# Fitting antibody loops to the helices of a D-ribose pyranase

The surface this antibody covered was mostly helical, with acidic side chains alongside alanines and other nonpolar residues, and loops at its edges. It belonged to D-ribose pyranase from Mesorhizobium, possibly just one domain of that protein.

Target sequence: MSIVHRVGPVLDQAIAAVLNRAGHGDTVSVKAALDQVRQAAPGLVASNDDLTEAIVEVAAALGLCVAFDQRE

Starting antibody Fv: VH: QVKLVESGGGVVQPGRSLRLSCEASGFTFSKFAMHWVRQAPGKGLEWVAVIRARTGKGYYADSVKGRFTISRDNSKNTVFMQMDSLRAEDTAVYYCHRLGGDDSRLLDYWGQGTLVTVSS VL: DIQMTQSPSTLSASVGDRVTITCRASQFINNIVAWYQQKPGKAPKLLIYKSDILQSGVPSRFSGSGSETHFTLTISSLQPDDVATYYCQEITLSPRTFGQGTKVEIK

Here is the predicted structure of the unmutated complex.
Amino acid sequence: MSIVHRVGPVLDQAIAAVLNRAGHGDTVSVKAALDQVRQAAPGLVASNDDLTEAIVEVAAALGLCVAFDQRE
Amino acid sequence: QVKLVESGGGVVQPGRSLRLSCEASGFTFSKFAMHWVRQAPGKGLEWVAVIRARTGKGYYADSVKGRFTISRDNSKNTVFMQMDSLRAEDTAVYYCHRLGGDDSRLLDYWGQGTLVTVSS
Amino acid sequence: DIQMTQSPSTLSASVGDRVTITCRASQFINNIVAWYQQKPGKAPKLLIYKSDILQSGVPSRFSGSGSETHFTLTISSLQPDDVATYYCQEITLSPRTFGQGTKVEIK
């Protein structure tokens, strides 16, 4: 079950807040971004795959690169 | 060098269908989400749909949900939009649009647009 | 859904004038707002993203500002080449709503 698709605007804002501090062209750690999003939305029930998809899409919209640095 | 070319527009009666295509070149197509944006004659821009790069999932504006289906074929560098149950208010120029970062830059590319006219 | 309301709908100014276009969001949003320029018969062109970051190749007379619900695009000294329609857009995971546009003319 993916809360990401059902709570859209609230999750979008949490991800944007986390990623908004990055400068233009910066590379965003997936691990760091996931940790920070879960801290900002502690009741979030979503898989890391679902959150990674959302993070990648918001990062693309902000002109950021994404580093896939998660340990399995 | 980056090029987006839309095709498949035309004149159709209400209730009929059309399929739009957007052929891309000059970039690694499979890495980018692709969008459709439309503009009715004399009117503003309206975002219509996106297809994600990683998951291939489609998302739609409320005005077209249930009637339009976005898809992609990465082997052909092509985005499609199947438009069913067309209405007069769907009359517009349809643009293929890429917005996404590449090598520390946000890059914005638009096709030339393809006209869809829905009239009796 | 988020609505983006632009004002004014049409703006007429002289060469050299400072021009300001506003865009208001119907809900509190972050600064994930883009501004586009569109000339007749052409596709739009991105000017500004993240509310205030100037796209590469865009003249420095363009600037953006704003947060929460109020965003502006400013042209510090209007030039003939700036005659166009301008659009704001919120860019999130939800529907990416455009403002209705502002047509800028030289009087």

All structures and binding effects here were predicted by computer, and none was measured. H: and L: mark the antibody's heavy and light chains, and residues without a prefix are the target's. Numbering is sequential along each chain and follows no antibody scheme.

## 1. H:A33→S/H:S104→G/L:I91→L/L:T92→L

These edits boosted predicted affinity over the starting design and became the current lead. The start had no reliable binding pose, but now H:S33 hydrogen-bonded to E57, L:L91 rested on A61, and L:L92 lay against D12, Q13, A16 and V58. H:G104 only grazed G25, G63 and C65. A hydroxyl for an acid and leucines for nonpolar surface made chemical sense, though no single edit could claim the gain.

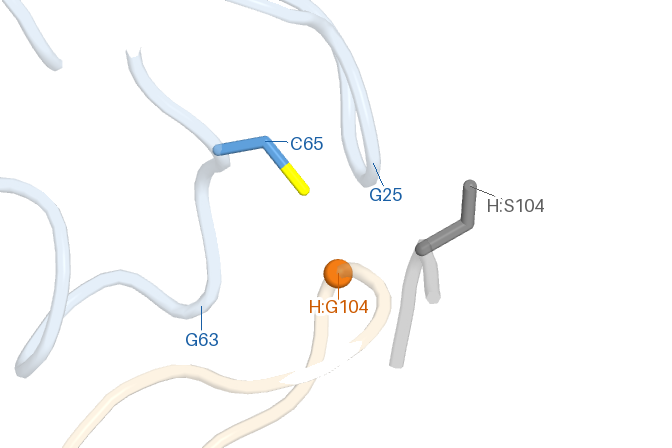
H:S104→G near G25, G63 and C65, with the old side chain gray, the new one orange and target residues blue. Only one of the repeated predictions is pictured each time, with dashes for its possible hydrogen bonds; the text counts only contacts that most of the models share.

## 2. H:A53→I/H:G100→D/H:L106→H/L:L91→R

Grafting these edits onto the current lead greatly loosened its predicted grip, and no dependable pose remained. H:L106 and L:L91 had both packed on A61, while H:G100 had brushed A60. Polar and charged groups plausibly suited those alanines poorly, since a methyl group offers them no bonding partner.

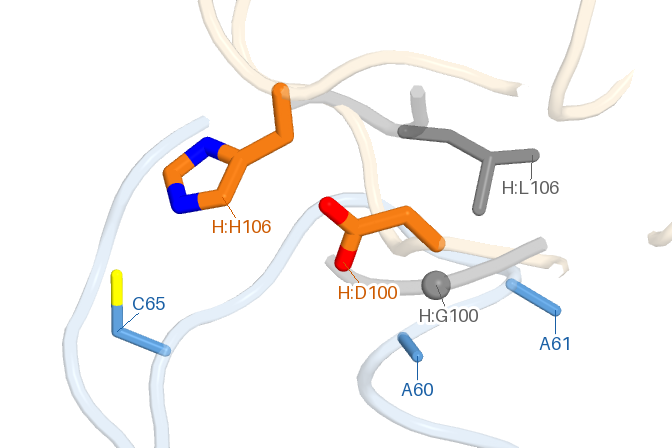
H:L106→H and H:G100→D laid onto the earlier design's pose, beside A60, A61 and C65.

## 3. L:N31→E/L:L93→S

The predicted effect on affinity was beneficial, and both edits were carried forward. Position L:31 gave up its hydrogen bond to N20, as did neighboring L:N30. L:L93 had packed on P9 and D12, whereas serine just skimmed D12. H:L106 picked up A60, but with more contact lost than gained, the contacts did not explain the improvement.

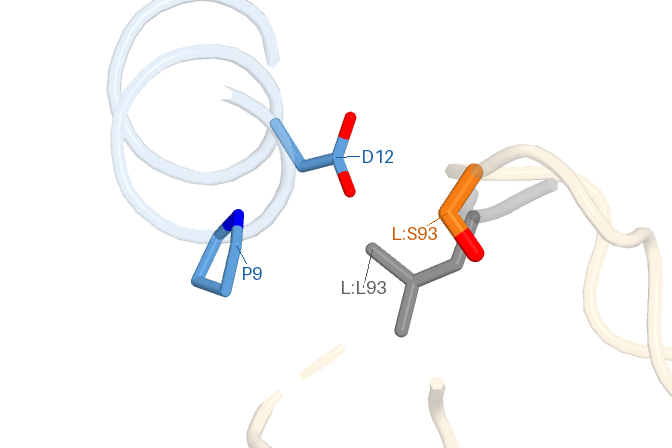
L:L93→S beside P9 and D12.

## 4. H:S33→G/H:A53→S/L:L91→A

This mutant was expected to bind less avidly than the current lead. In a shifted pose, H:G33 reached E57 through its backbone in place of the serine hydroxyl, and H:S53 bonded to E53 and E57 where alanine had bonded only to E53. However, L:A91 scarcely reached the A61 that leucine had covered, and H:L106 left A60 and A61. Lost nonpolar packing may have outweighed the new hydrogen bonds.

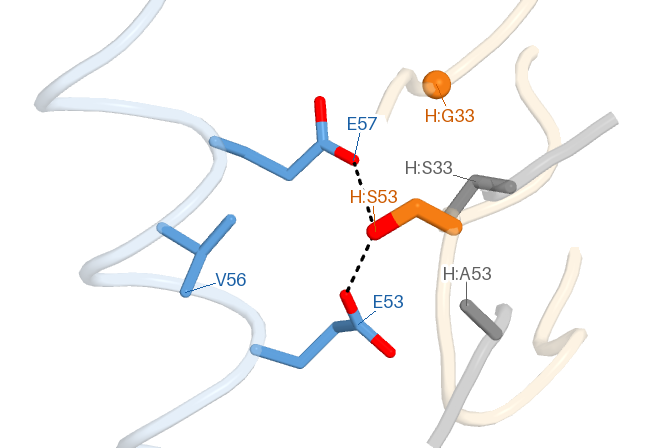
H:A53→S and H:S33→G with E53, V56 and E57.

## 5. H:A53→Y/H:R54→L/H:G101→A

With these edits included, the binder was predicted to outbind the current lead, and it took over. H:Y53 packed on V56, replacing alanine's backbone bond to E53. H:L54 lost arginine's backbone bond too, but kept T52 and E53 and added F68. H:A101 settled onto A60, which glycine had hardly met.

Nearby, H:R52 gained a salt bridge and H:Y59 a hydrogen bond, both to E53. The trio probably helped by covering nonpolar surface while leaving that acid well partnered.

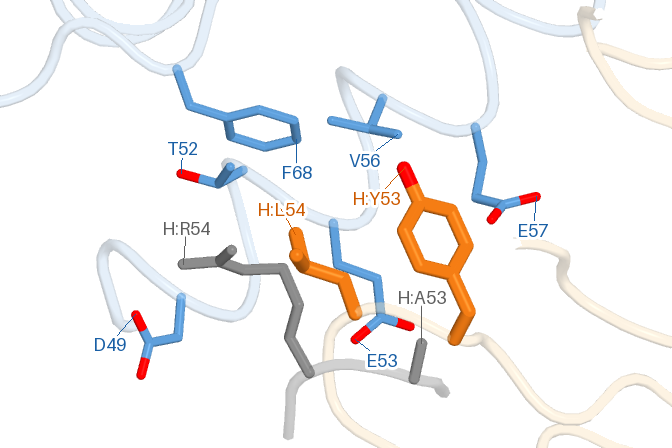
H:R54→L and H:A53→Y among T52, E53, V56 and F68.

## 6. H:K31→D/L:N30→G

This pair spared predicted affinity, and the current lead stayed. Neither lysine nor aspartate at H:31 held a lasting contact. Glycine at L:30 surrendered the packing on A16, and L:F28 lost a backbone bond to Q13, so these peripheral contacts seemed dispensable.

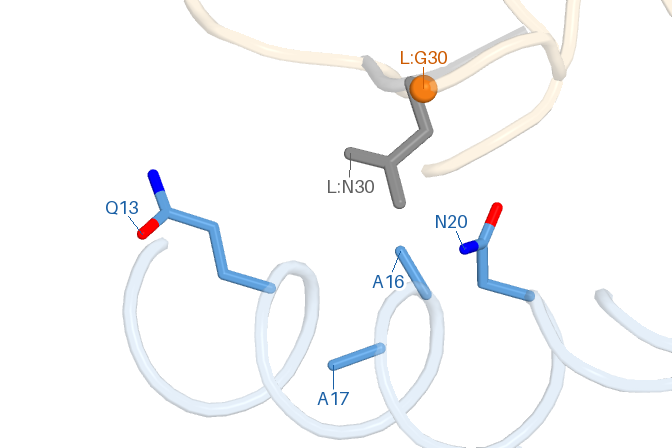
L:N30→G near Q13, A16, A17 and N20.

## 7. H:L54→I/L:I32→H

Adding these edits loosened the current lead's modelled grip. H:I54 kept leucine's partners and added V56, but L:H32 held only L62, where isoleucine had also covered A16. L:L92 lost V58 and H:R52 lost its salt bridge to E53, although L:R96 gained one with E57. Polar histidine may have been a poor cover for this nonpolar patch, but either edit could have been responsible.

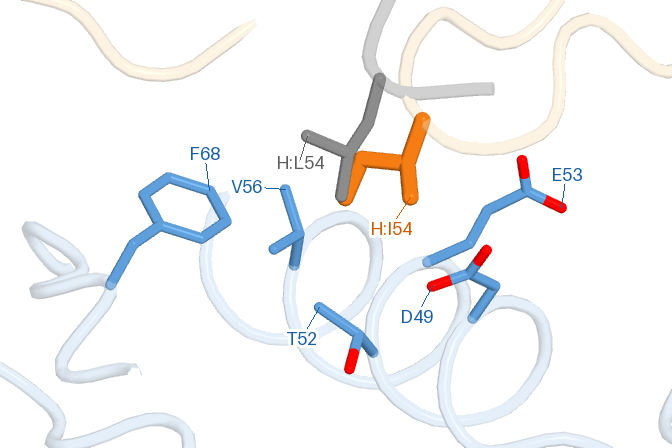
H:L54→I against T52, E53, V56 and F68.

## 8. H:D108→S/L:P95→S

The computed effect on affinity was favorable, and this design became the current lead. Neither position had a stable target contact before or after, though H:T55 regained a backbone bond to E53. The cause was presumably indirect, perhaps altered loop flexibility or one less negative charge on a binder facing an acidic surface.

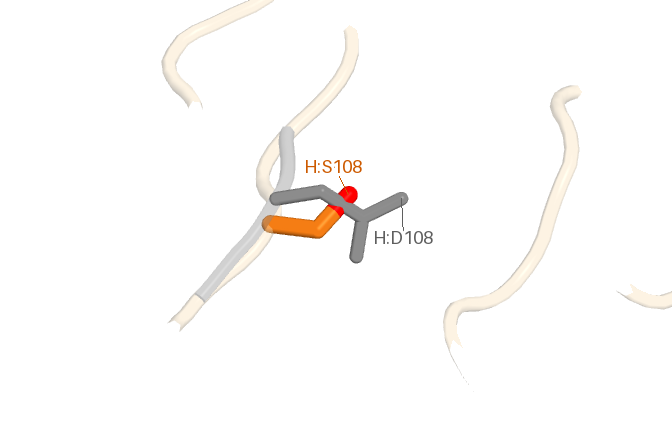
H:D108→S, with no target residue close enough to draw.

## 9. H:L54→K/L:N30→T

Against the current lead, this mutant was predicted to bind less avidly. H:K54 formed a salt bridge with D49 and stayed on E53, but abandoned T52 and F68. H:R52 and H:Y59 lost their polar bonds to E53, and L:T30 sat more loosely on A16 than asparagine had. The new charge pair apparently could not repay what it displaced.

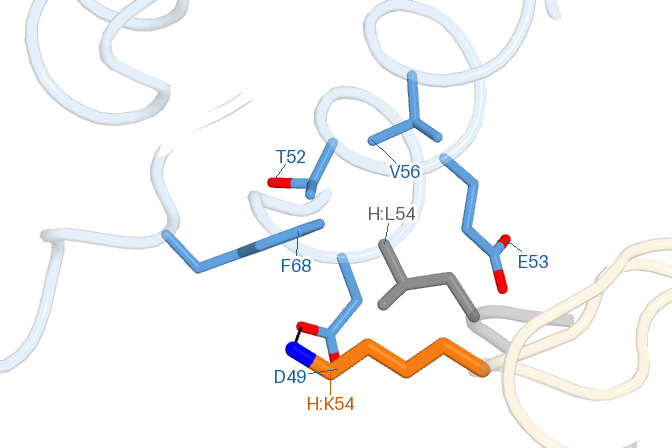
H:L54→K with D49, T52, E53 and F68.

## 10. L:Q27→K/L:L91→I

A binder carrying these edits was expected to underperform the current lead. L:K27 lost glutamine's faint touch on P9, while L:I91 still packed on A61. Across the interface, H:L106 came off A61, and both H:L54's packing and H:T55's backbone bond at E53 disappeared. Isoleucine branches closer to the backbone than leucine, which may have unsettled the fit.

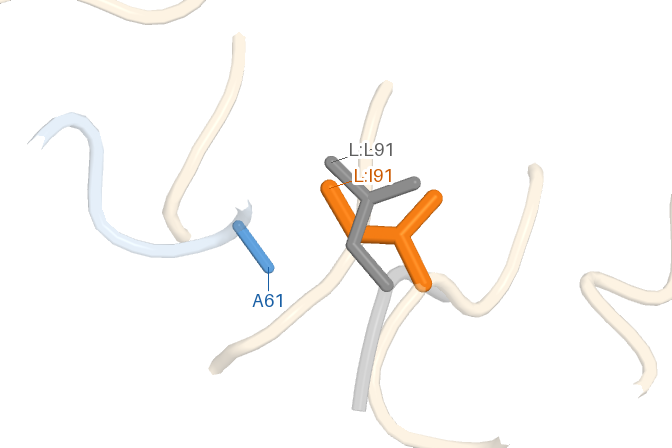
L:L91→I beside A61.

## 11. H:L106→V/L:I53→K

These edits compromised predicted affinity. H:L106 had packed on A61, but the shorter valine merely skirted the stretch from A60 to G63. L:K53 lost isoleucine's marginal contact with H24, and L:Y49 left L62. H:L99 took up A61 and H:A101 made a backbone bond with A60, seemingly too little to make up for leucine's reach.

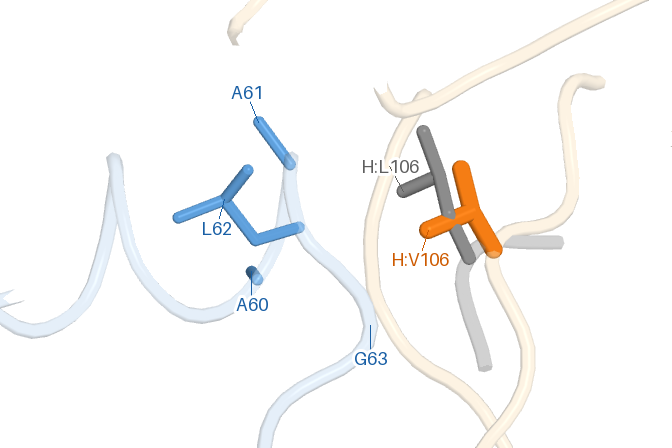
H:L106→V next to A60, A61, L62 and G63.

## 12. H:Y53→F/H:L54→M/L:N30→M/L:K50→T

Grafted onto the current lead, this set sharply weakened its predicted hold. H:F53 kept V56 and L:M30 added A17 to A16, but H:M54 traded F68 for D49, and L:T50 largely lost lysine's packing on L62. The hydrogen bonds from H:Y59 to E53 and from L:R96 to the E57 backbone also went. Several losses probably added up.

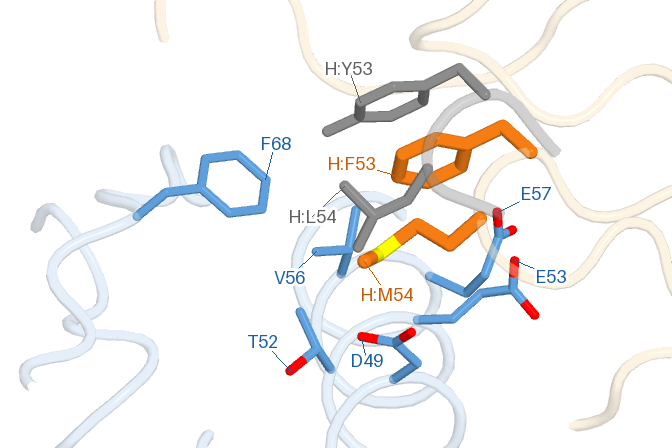
H:L54→M and H:Y53→F near D49, T52, E53, V56 and F68.

## 13. H:S33→H/H:Y59→F/H:L106→F

The predicted effect on affinity was strongly detrimental. H:H33 exchanged serine's hydrogen bond to E57 for one to the E53 backbone, and pressed against E53, V56 and E57. H:F59 lacked the hydroxyl that had bonded E53, while H:F106 lost A61 and H:A101 lost A60. Bulkier residues at H:33 and H:106 may have propped the loops away from the alanines.

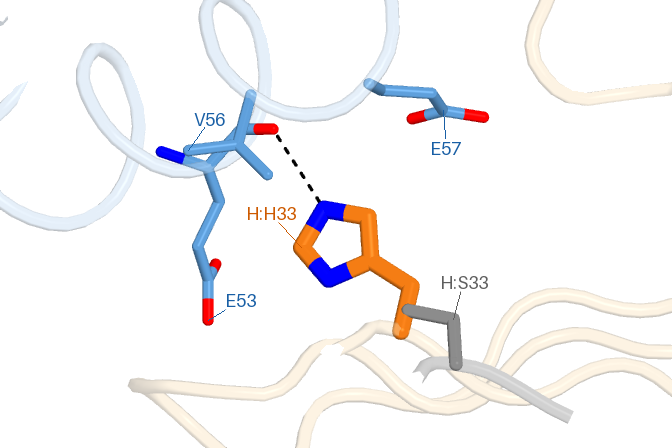
H:S33→H against E53, V56 and E57.

## 14. H:R105→I/L:L92→K

This mutant was expected to bind far less avidly than the current lead. H:I105 preserved arginine's backbone-to-backbone bond with G63. L:K92, however, lay against I15 in place of leucine's D12, A16 and V58, and formed no salt bridge with D12. L:I32 lost A16 and L:R96 lost the E57 backbone. Uncovering the nonpolar patch seemed the likelier cause, although the edits were not separated.

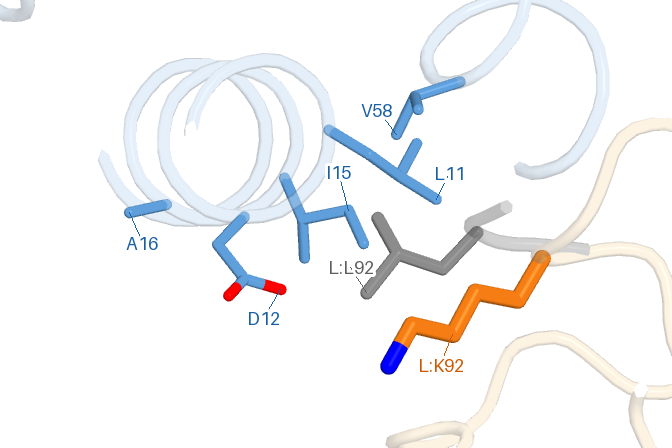
L:L92→K among D12, I15, A16 and V58.

## 15. H:L54→I/L:L91→F

With this pair, the binder was predicted to fall far short of the current lead. H:I54 swapped T52 for V56, and L:F91 still packed on A61, but L:L92 lost V58 and L:R96 again lost its backbone partner. H:L54→I had appeared in step 7 with a milder drop, hinting that the ring crowded its neighbors, though the two backgrounds differed.

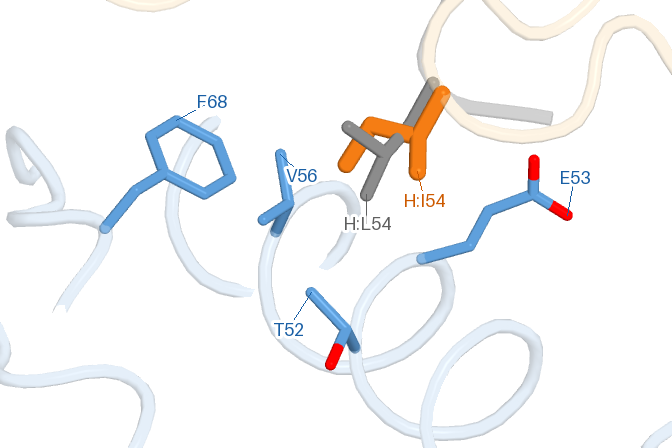
H:L54→I with T52, E53, V56 and F68.

## 16. H:L54→F/H:G100→L/L:I53→V

These edits severely compromised modelled affinity. H:F54 retained leucine's partners and added a backbone bond to E53, and L:V53 grazed H24 as isoleucine had. H:L100 lost glycine's light touch on A60. H:Y53 left V56, and both the H:R52 salt bridge and the H:Y59 hydrogen bond to E53 broke. Extra bulk in either heavy-chain loop could have disturbed this network.

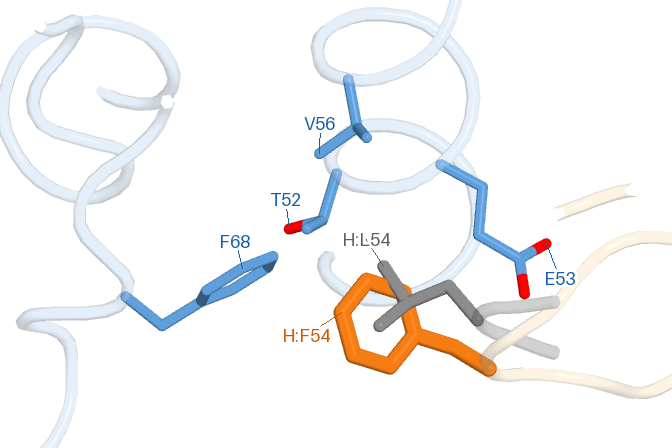
H:L54→F beside T52, E53, V56 and F68.

## What this target wants from a binder

The best design came from step 8 and combined the edits of steps 1, 3, 5 and 8. It had a confidently modelled interface and was predicted to bind far better than the start.

Final sequence: VH: QVKLVESGGGVVQPGRSLRLSCEASGFTFSKFSMHWVRQAPGKGLEWVAVIRYLTGKGYYADSVKGRFTISRDNSKNTVFMQMDSLRAEDTAVYYCHRLGADDGRLLSYWGQGTLVTVSS VL: DIQMTQSPSTLSASVGDRVTITCRASQFINEIVAWYQQKPGKAPKLLIYKSDILQSGVPSRFSGSGSETHFTLTISSLQPDDVATYYCQELLSSSRTFGQGTKVEIK

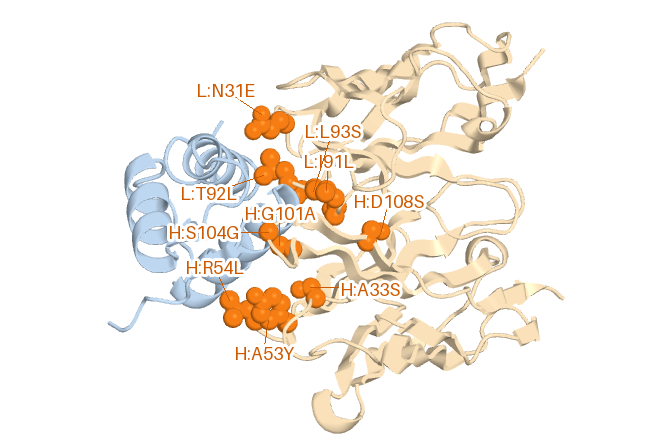
The final complex, with the target pale blue, the binder pale orange and side chains that differ from the start as orange spheres.

The predictions favored polar partners for the target's acids: a small hydroxyl at H:33 for E57, H:R52, H:T55 and H:Y59 around E53, and H:K57 opposite D50. H:R105 and L:R96 secured the target backbone at G63 and E57.

Elsewhere they favored nonpolar packing of the right size. H:Y53 covered V56, H:L54 reached F68, and little H:A101 fitted against A60 and G63. Leucines at H:106 and L:91 shared A61, while L:L92 and L:I32 covered A16, V58 and L62 between them, helped at L62 by L:Y49 and L:K50.

The predictions discouraged putting charge on those nonpolar patches, enlarging H:G100 or H:S33, and replacing the leucines at H:54, H:106, L:91 or L:92, even with close relatives. Because edits always came in groups, these preferences remain inferences, but new contacts did not rescue designs that disturbed the E53 network or the packing on A61.